Minibinder mutations against a TnsA endonuclease N-terminal domain protein

The binder covered a broad surface of strands, helices and loops, mixing acidic side chains with hydrophobic patches, on the TnsA endonuclease N-terminal domain-containing protein of Rhizobium meliloti.

Target sequence: MLEFRFALMLMADAEVVAIQDQPPAVRYRLPGETEYHLHTFDFLVTYRSGKRVYYECKAADQVEKENTEQIVDTIELHYLNGTADEAYVIDDDMVLPDMAENAEDIVEARKCRNDADCRAVLEFMQQHHEPISMDSVCDAFVDAGWARTALLNLIYDGLVEHLDPTRTFEDAPLVRTVFH

The starting binder, a two-helix design of 69 residues: SAERKRKVRQLIKELNKEAKKIGAIYVALIKLAEEEGDEEAYAELTKRYAEAIDRFKALHKELWRELYE

Predicted complex (target, then binder):
Amino acid sequence: MLEFRFALMLMADAEVVAIQDQPPAVRYRLPGETEYHLHTFDFLVTYRSGKRVYYECKAADQVEKENTEQIVDTIELHYLNGTADEAYVIDDDMVLPDMAENAEDIVEARKCRNDADCRAVLEFMQQHHEPISMDSVCDAFVDAGWARTALLNLIYDGLVEHLDPTRTFEDAPLVRTVFH
Amino acid sequence: SAERKRKVRQLIKELNKEAKKIGAIYVALIKLAEEEGDEEAYAELTKRYAEAIDRFKALHKELWRELYE
């Protein structure tokens, strides 16, 4: 569940260009050990900048119990060998259920993107400098379903902001255009 | 750099802490709205909610800047 939620959030991030699930294992040894171990990260992510990052998703109560931070830090310092630039641990505190639910909505909307619809919704919203609910935006159009899809794509683009990103779009529906 | 990586990890933890605070304030706002509550307390809690969201957004923007470099 944690891994899936994080993957949705990555897929909803416009700066992420590639996600590799369970990339090849990294060989490492902790200080003082004589034998090598293998570690498989949950994801290898490539960002638009070209930066490549390993992510290990681990439940918060298991991070300390399994010494995950030391393992990931040791790999980052000594064992990446050009396979990635950085490595991080992601726990449940980083991956909020409501944010992952919003990410899923965005990912679905990306599958049905229509640029003309996005332009029309953006032009409408530019007439409204105050926050407006997503329902109010959609009700201004004959095809409310396509308007919602366009609105979610504009959020993905960074042209529209969701005012409270820690709650679902349903519970906190206020949006506005990003000025400048 | 080692300092930038340490900063990213700290920003992630601070984002999570702020998100938990936002959630707690939200629940408190709902409870206060359902009860015969002090209007002054509701207004104060609403202000704290907005401030926590602003801090979350600022932290999120800073994290993104660090991750993309």
């Amino acid at each position: 569940m944690l891994e899936f939620r994080f993957a949705l959030m990555l897929m909803a991030d416009a700066e992420v260009v590639a996600i590799q699930d369970q990339p090849p294992a990294v060989r490492y040894r902790l200080p003082g050990e004589t034998e090598y171990h293998l570690h498989t990260f949950d994801f290898l992510v490539t960002y638009r900048s070209g930066k490549r990052v390993y992510y290990e998703c681990k439940a918060a109560d298991q991070v300390e119990k399994e010494n995950t931070e030391q393992i990931v830090d040791t790999i980052e310092l000594h064992y990446l060998n050009g396979t990635a630039d950085e490595a991080y641990v992601i726990d449940d505190d980083m991956v909020l259920p409501d944010m992952a639910e919003n990410a899923e909505d965005i990912v679905e909307a990306r599958k049905c993107r229509n640029d003309a619809d996005c332009r029309a919704v953006l032009e409408f919203m530019q007439q409204h400098h105050e926050p407006i609910s997503m329902d109010s935006v959609c009700d201004a159009f004959v095809d409310a379903g396509w308007a919602r899809t366009a609105l979610l794509n504009l959020i993905y683009d960074g042209l529209v902001e969701h005012l409270d990103p820690t709650r679902t779009f349903e519970d906190a529906p206020l949006v506005r255009t990003v000025f400048h | 750099s080692a300092e930038r990586k340490r900063k990213v990890r700290q920003l992630i933890k601070e984002l999570n802490k702020e998100a938990k605070k936002i959630g707690a304030i939200y629940v408190a706002l709902i409870k206060l709205a359902e009860e015969e509550g002090d209007e002054e307390a509701y207004a104060e809690l609403t202000k704290r909610y907005a401030e926590a969201i602003d801090r979350f957004k600022a932290l999120h923007k800073e994290l993104w800047r660090e991750l993309y470099e």

All structures and binding outcomes here were computed, not measured. Mutations were always in the binder, and each candidate was built on and compared with the best design so far, called the working design.

Candidate 1. K20→A + I53→A. K20, in the first helix, had formed a salt bridge with target D93, and I53, in the second, had rested against target D164. The variant's predicted affinity came out behind the working design's. No reliable pose emerged, perhaps because the two alanines gave up both a charge pair and packing.

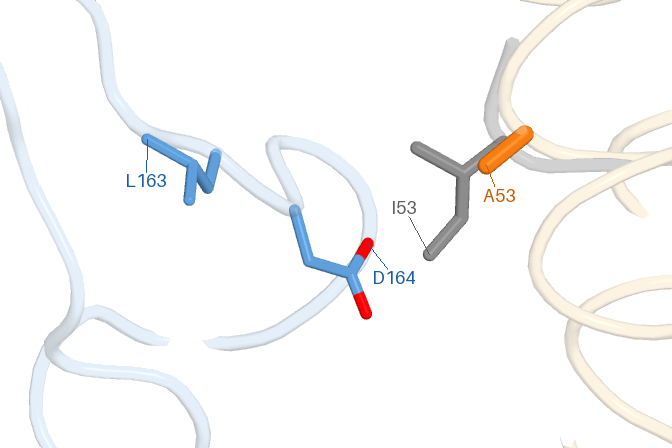
I53→A near target L163 and D164, designs superposed, with the old side chain gray, the new one orange and target residues blue. In every panel, a dashed line is a polar contact in that particular model; the description keeps to bonds found in a majority of the models.

Candidate 2. W64→R + Y68→N, both late in the second helix. W64 had no steady partner, while Y68 had hydrogen-bonded to target D13 and S49 and lain against E15 and Y47. The predicted binding outcome was a wash, and the working design stayed. R64 formed salt bridges with target D13 and E15, while N68 kept only the backbone bond to S49. The new charge pairs may have offset the lost ring.

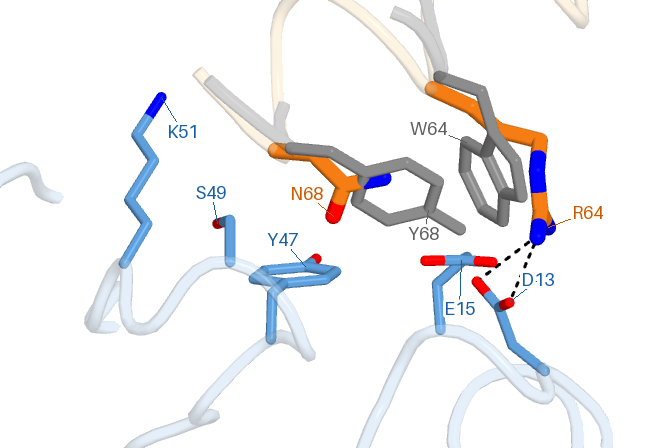
Y68→N + W64→R beside target D13, E15, Y47, S49 and K51.

Candidate 3. R9→Q + Y68→F. R9, in the first helix, had paired with target D73 and leaned on Y88, and Y68 had hydrogen-bonded to target D13. The variant was predicted to engage the target far less strongly than the working design. It could not be placed with confidence. Losing the arginine's charge, the tyrosine's hydroxyl or both may have been responsible.

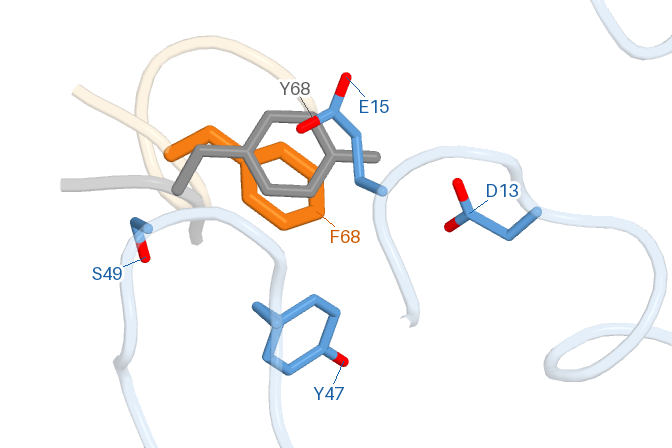
Y68→F beside target D13, E15, Y47 and S49.

Candidate 4. W64→N + L67→F. W64 had made no lasting contact, and L67 had only a backbone hydrogen bond to target K51. In the model, the pair appeared to leave the binder better at binding, and this became the working design. N64 also lacked a partner, but F67 kept the backbone bond and nestled against target Y47, K51, V53 and Y88. An aromatic ring plausibly suited this largely hydrophobic patch, although neither mutation was tested alone.

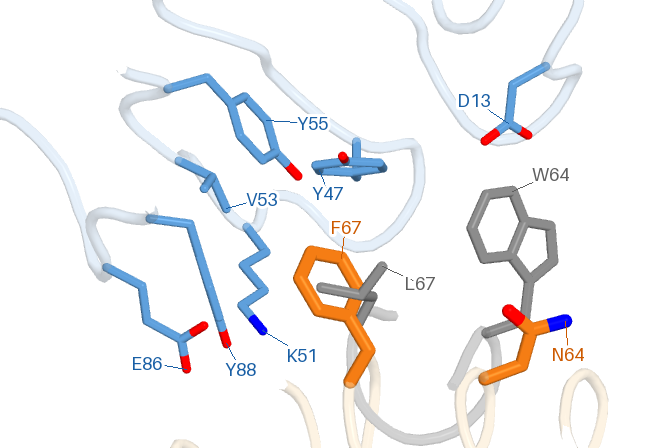
L67→F + W64→N with target Y47, K51, V53, Y55 and Y88.

Candidate 5. I53→Q + Y68→R. I53 had sat against target D164, and Y68 against target E15 and Y47. Predicted affinity fell far behind that of the working design. With no dependable pose, the contacts could not show whether the cost lay in the polar glutamine, the arginine or their combination.

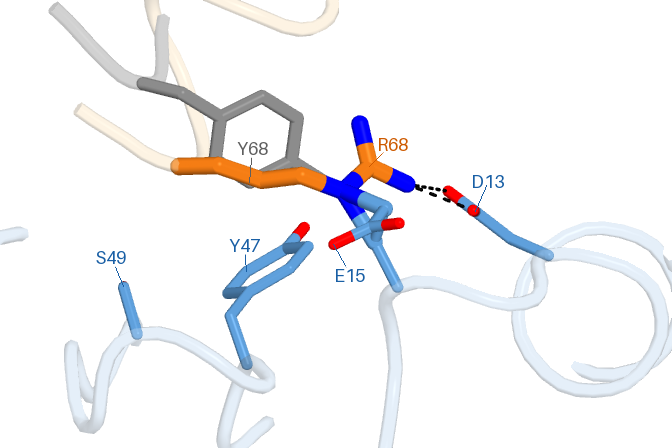
Y68→R near target D13, E15, Y47 and S49.

Candidate 6. K13→Y + V27→S, both in the first helix. K13 had made a salt bridge with target D91, and V27 had no regular contact. The computed binding outcome was a gain, and both mutations were carried forward. Y13 hydrogen-bonded to target D91 and lay against M94, while S27 stayed out of the interface. Tyrosine may have helped by serving an acid and a hydrophobic neighbour at once, though the serine's share was unknown.

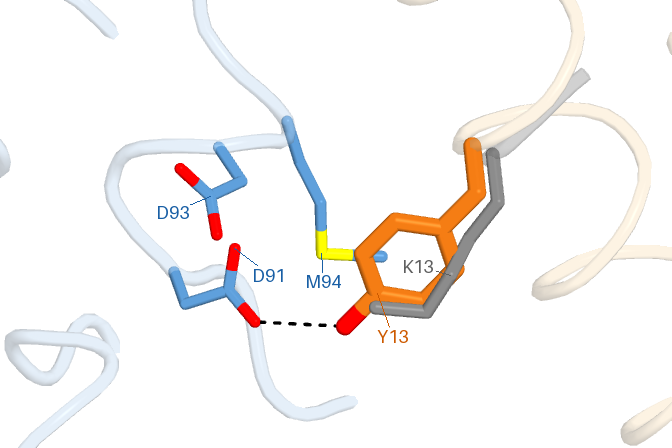
K13→Y with target D91, D93 and M94.

Candidate 7. R9→H + F67→D. In the working design, R9 had paired with target E69 and touched Y88, and F67 had covered the patch around target Y47 and V53. The variant was expected to bind far less strongly. No trustworthy pose was found. Aspartate would be a poor match for that patch, and histidine would lack arginine's reach and dependable charge.

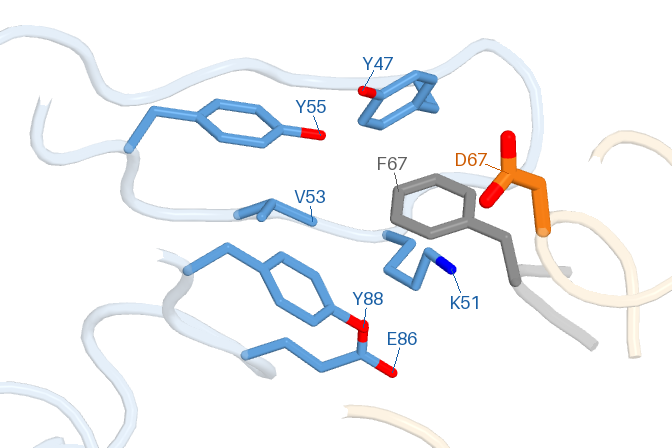
F67→D among target Y47, K51, V53 and Y88.

Candidate 8. K5→P + F67→L. K5, early in the first helix, had formed salt bridges with target D73 and E76 and a hydrogen bond to the A87 backbone. F67 had touched target Y47, K51, V53 and Y88. The modelled binder appeared far worse at binding. P5 only rested against target E76 and Y88, and L67 kept just Y88 and the K51 backbone bond. Lost charge pairs, thinner packing and proline's strain on a helix could all have contributed.

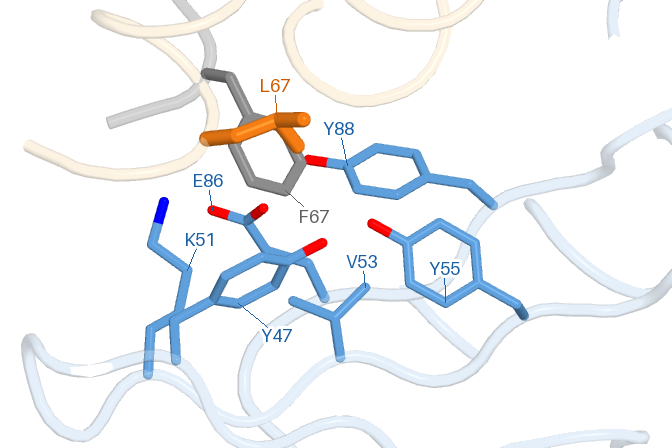
F67→L among target Y47, K51, V53 and Y88.

Candidate 9. N16→W + F67→E. N16, midway along the first helix, had hydrogen-bonded to the backbone of target D93 and M94 and touched L96. F67 had occupied its hydrophobic patch. Predicted affinity came out far behind, and the placement was uncertain. Tryptophan may have crowded a close backbone contact, while glutamate brought charge to a site that seemed to prefer a ring.

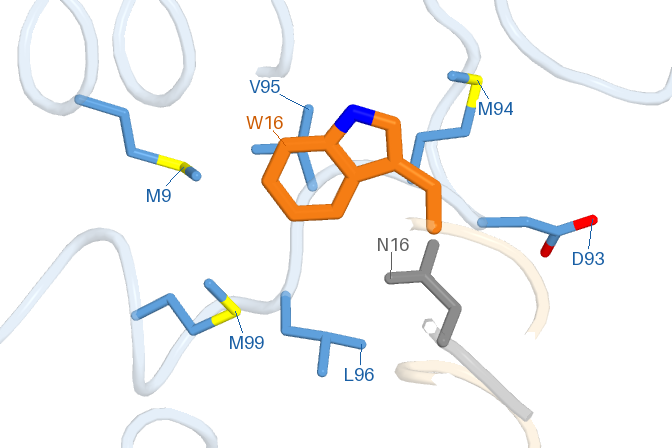
N16→W beside target D93, M94, L96 and M99.

Candidate 10. R4→P + K5→L. R4 had paired with target E86, close to the like-charged K51, and K5 with target D73 and E76. The predicted outcome was a large loss of binding, without a credible pose. The start of the helix had given up two positive charges facing acids, a likely cost, and proline may also have distorted it.

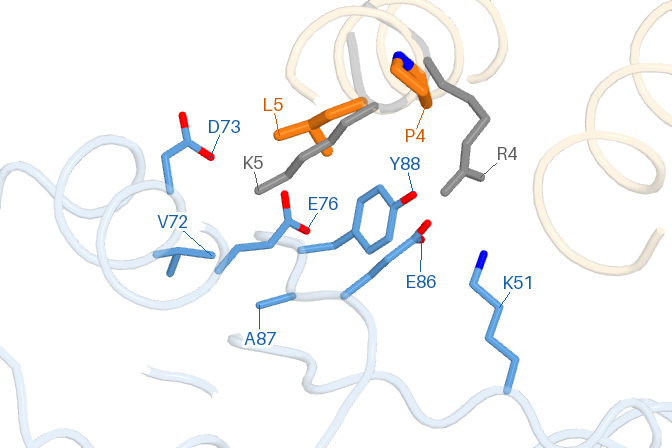
K5→L + R4→P near target K51, D73, E76 and E86, designs superposed.

Candidate 11. G23→W + F56→W. G23, in the first helix, had only grazed target R167, while F56, in the second, had lain against target M99, P165 and T166. The variant engaged the target far less strongly in the prediction. W56 kept the same partners, and W23 added contacts with target D98, R167 and the T166 backbone. The contacts did not explain the drop, though two bulky rings may have been hard to accommodate.

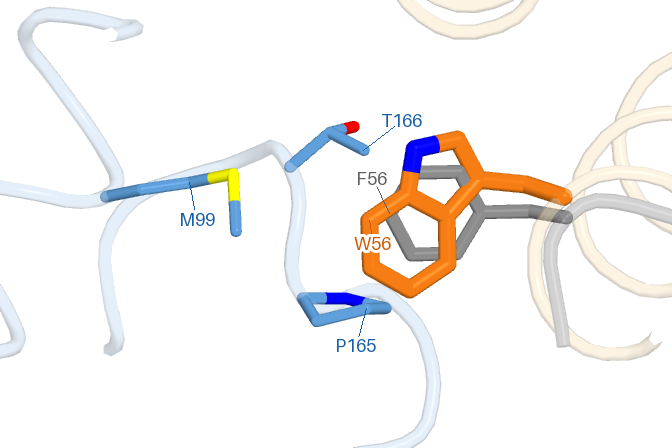
F56→W against target M99, P165 and T166.

Candidate 12. K5→R + I53→V. K5 had bridged target D73 and E76, and I53 had touched target D164. These conservative changes appeared to leave the modelled binder far worse at binding. R5 kept the E76 salt bridge and touched E86, but lost D73, Y88 and the A87 backbone. V53 still met target D164, although binder Y49 no longer packed there and binder Y26 lost target D171. Side-chain shape, beyond charge or hydrophobicity, seemed to matter.

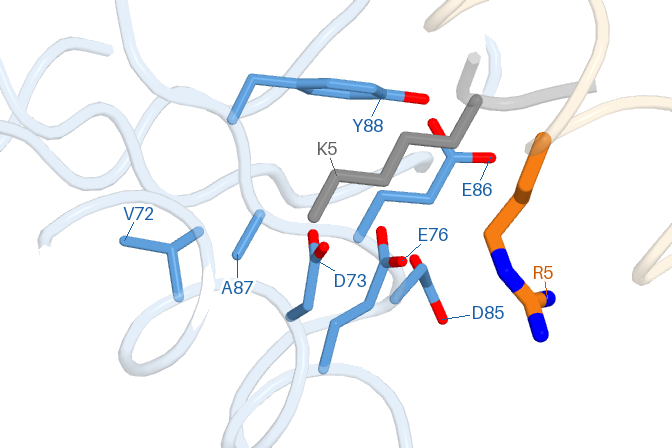
K5→R with target D73, E76, E86, A87 and Y88.

Candidate 13. K5→R + F67→H. Both old residues had touched target Y88, with K5 also pairing with D73 and E76, and F67 reaching Y47 and V53. The computed affinity trailed the working design's by a wide margin, and no pose was convincing. Arginine may again have fitted poorly, and histidine's smaller, more polar ring may have been no substitute for phenylalanine.

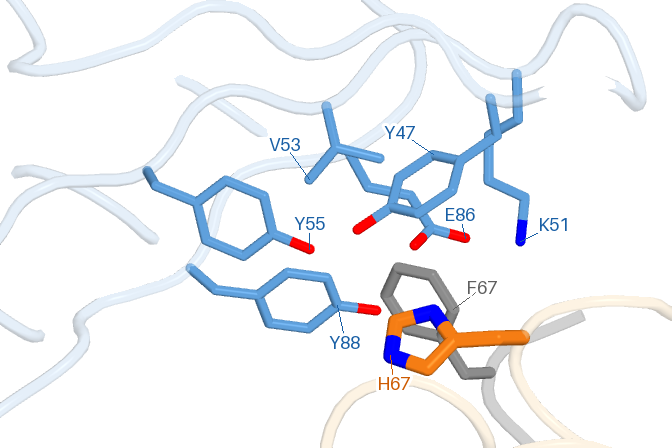
F67→H among target Y47, K51, V53 and Y88.

Candidate 14. Y26→N + F67→D. Y26, in the first helix, had leaned on target D171 and hydrogen-bonded to its backbone, while F67 had lain on the patch by target Y88. The binding outcome was a large predicted loss, with no secure placement. Replacing aromatic contacts at two distant sites with short polar groups probably left too little to hold the binder.

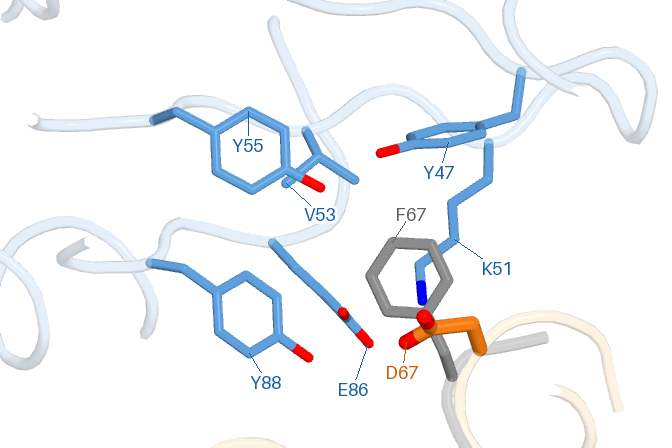
F67→D near target Y47, K51, V53 and Y88, designs superposed.

Candidate 15. I53→V + F67→L. I53 had met target D164, and F67 had met target Y47, K51, V53 and Y88. The variant was predicted to bind much less strongly. Binder V53 merely brushed target L163, and L67 retained only its backbone bond to target K51. Both replacements were hydrophobic but apparently too small to maintain the packing.

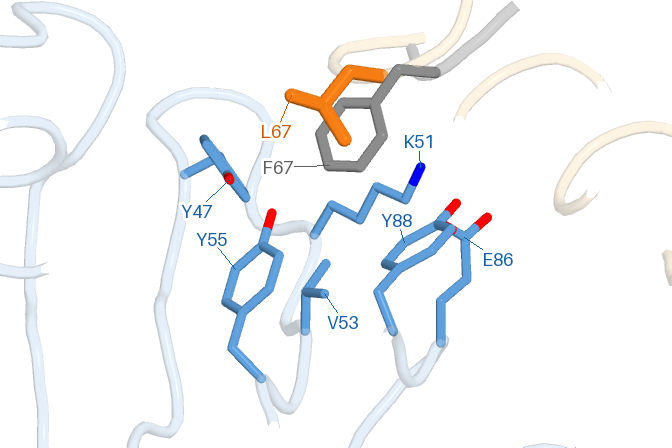
F67→L beside target Y47, K51, V53 and Y88.

Candidate 16. R4→M + Y13→E. R4 had paired with target E86, and Y13 had contacted target D91 and M94. In the model, the binder appeared far worse at binding and had no well-defined pose. Methionine could not form the salt bridge, and glutamate near target D91 would probably be repelled.

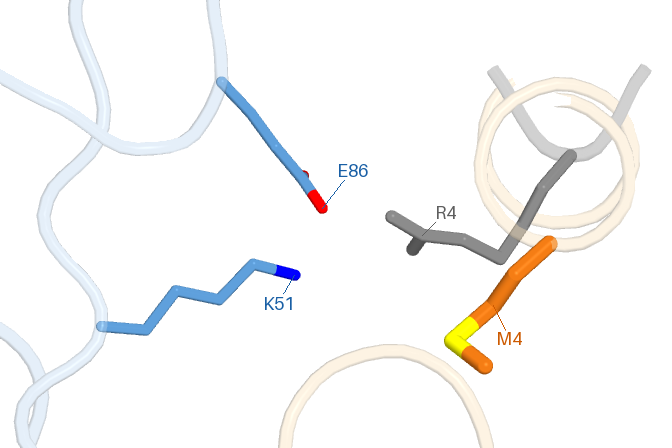
R4→M beside target K51 and E86.

Candidate 17. I12→T + Y68→R. I12, in the first helix, had rested on target M94, and Y68 on target E15 and Y47. Predicted affinity came out far ahead, making this the working design. T12 touched both target D93 and M94. R68 kept the tyrosine's packing and added a salt bridge to target D13 and a backbone bond to S49. Elsewhere, binder S1 reached target E76, F56 reached L96, and K57 reached the H162 backbone. Arginine plausibly suited the acidic corner. Its presence in candidate 5 suggested that I53→Q had caused that loss, although the backgrounds differed.

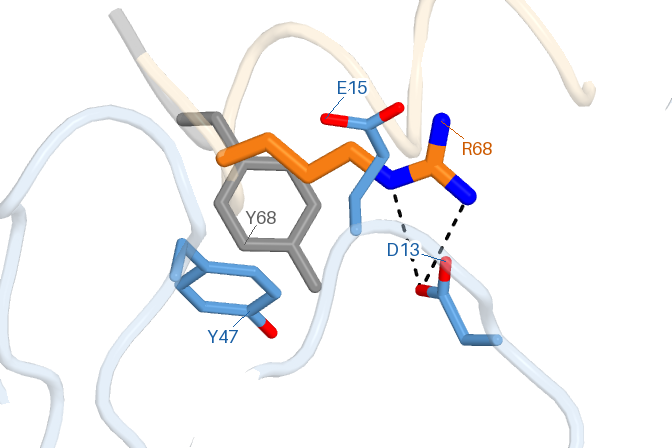
Y68→R with target D13, E15 and Y47, designs superposed.

Candidate 18. T12→Y + R68→D. T12 had touched target D93 and M94, and R68 had paired with target D13 while contacting E15, Y47 and S49. The predicted result was a large loss of binding. Y12 touched only target M94, and D68 lost the arginine's contacts and sat near the like-charged target E15. Repulsion was a likely contributor, though the bulkier tyrosine could not be ruled out.

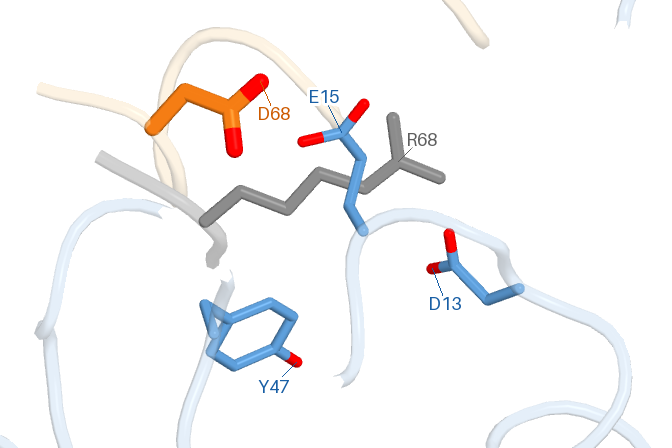
R68→D beside target D13, E15 and Y47.

Candidate 17 was the best design overall, with a confidently modelled interface and far stronger predicted binding than the start. It carried I12→T + K13→Y + V27→S + W64→N + L67→F + Y68→R.

Final sequence: SAERKRKVRQLTYELNKEAKKIGAIYSALIKLAEEEGDEEAYAELTKRYAEAIDRFKALHKELNREFRE

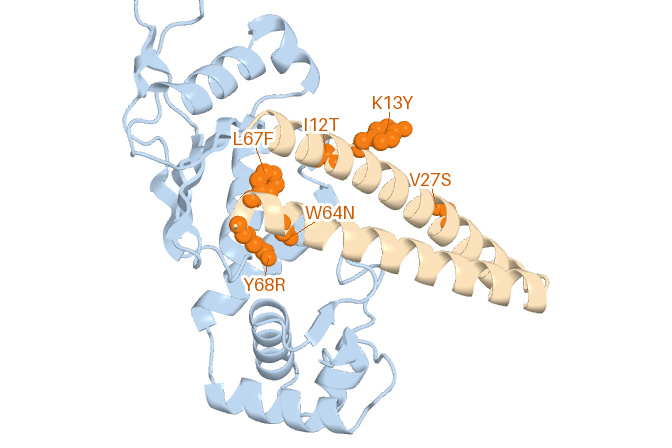
The whole final complex, with the target pale blue, the binder pale orange and side chains that differ from the start as orange spheres.

Although mutations always came in pairs, the predictions favored a recognizable pattern. Positive binder side chains faced the target's acids: R4 at E86, K5 (preferably lysine) at D73 and E76, K57 at E161, and R68 at D13 and E15. Phenylalanine suited binder position 67, beside target Y55 and Y88 in the final model. Binder Y26, Y49, I53 and F56 held the target loop from L163 to D171, while modestly sized, polar T12 and N16 fitted around target D93 and M94. Binder Y13 arrived with a predicted gain but made no steady contact in the final complex.

The predictions argued against acidic residues at binder positions 13, 67 and 68, smaller or more polar replacements at 53 and 67, proline at 4 or 5, and added bulk at 12, 16, 23 and 56.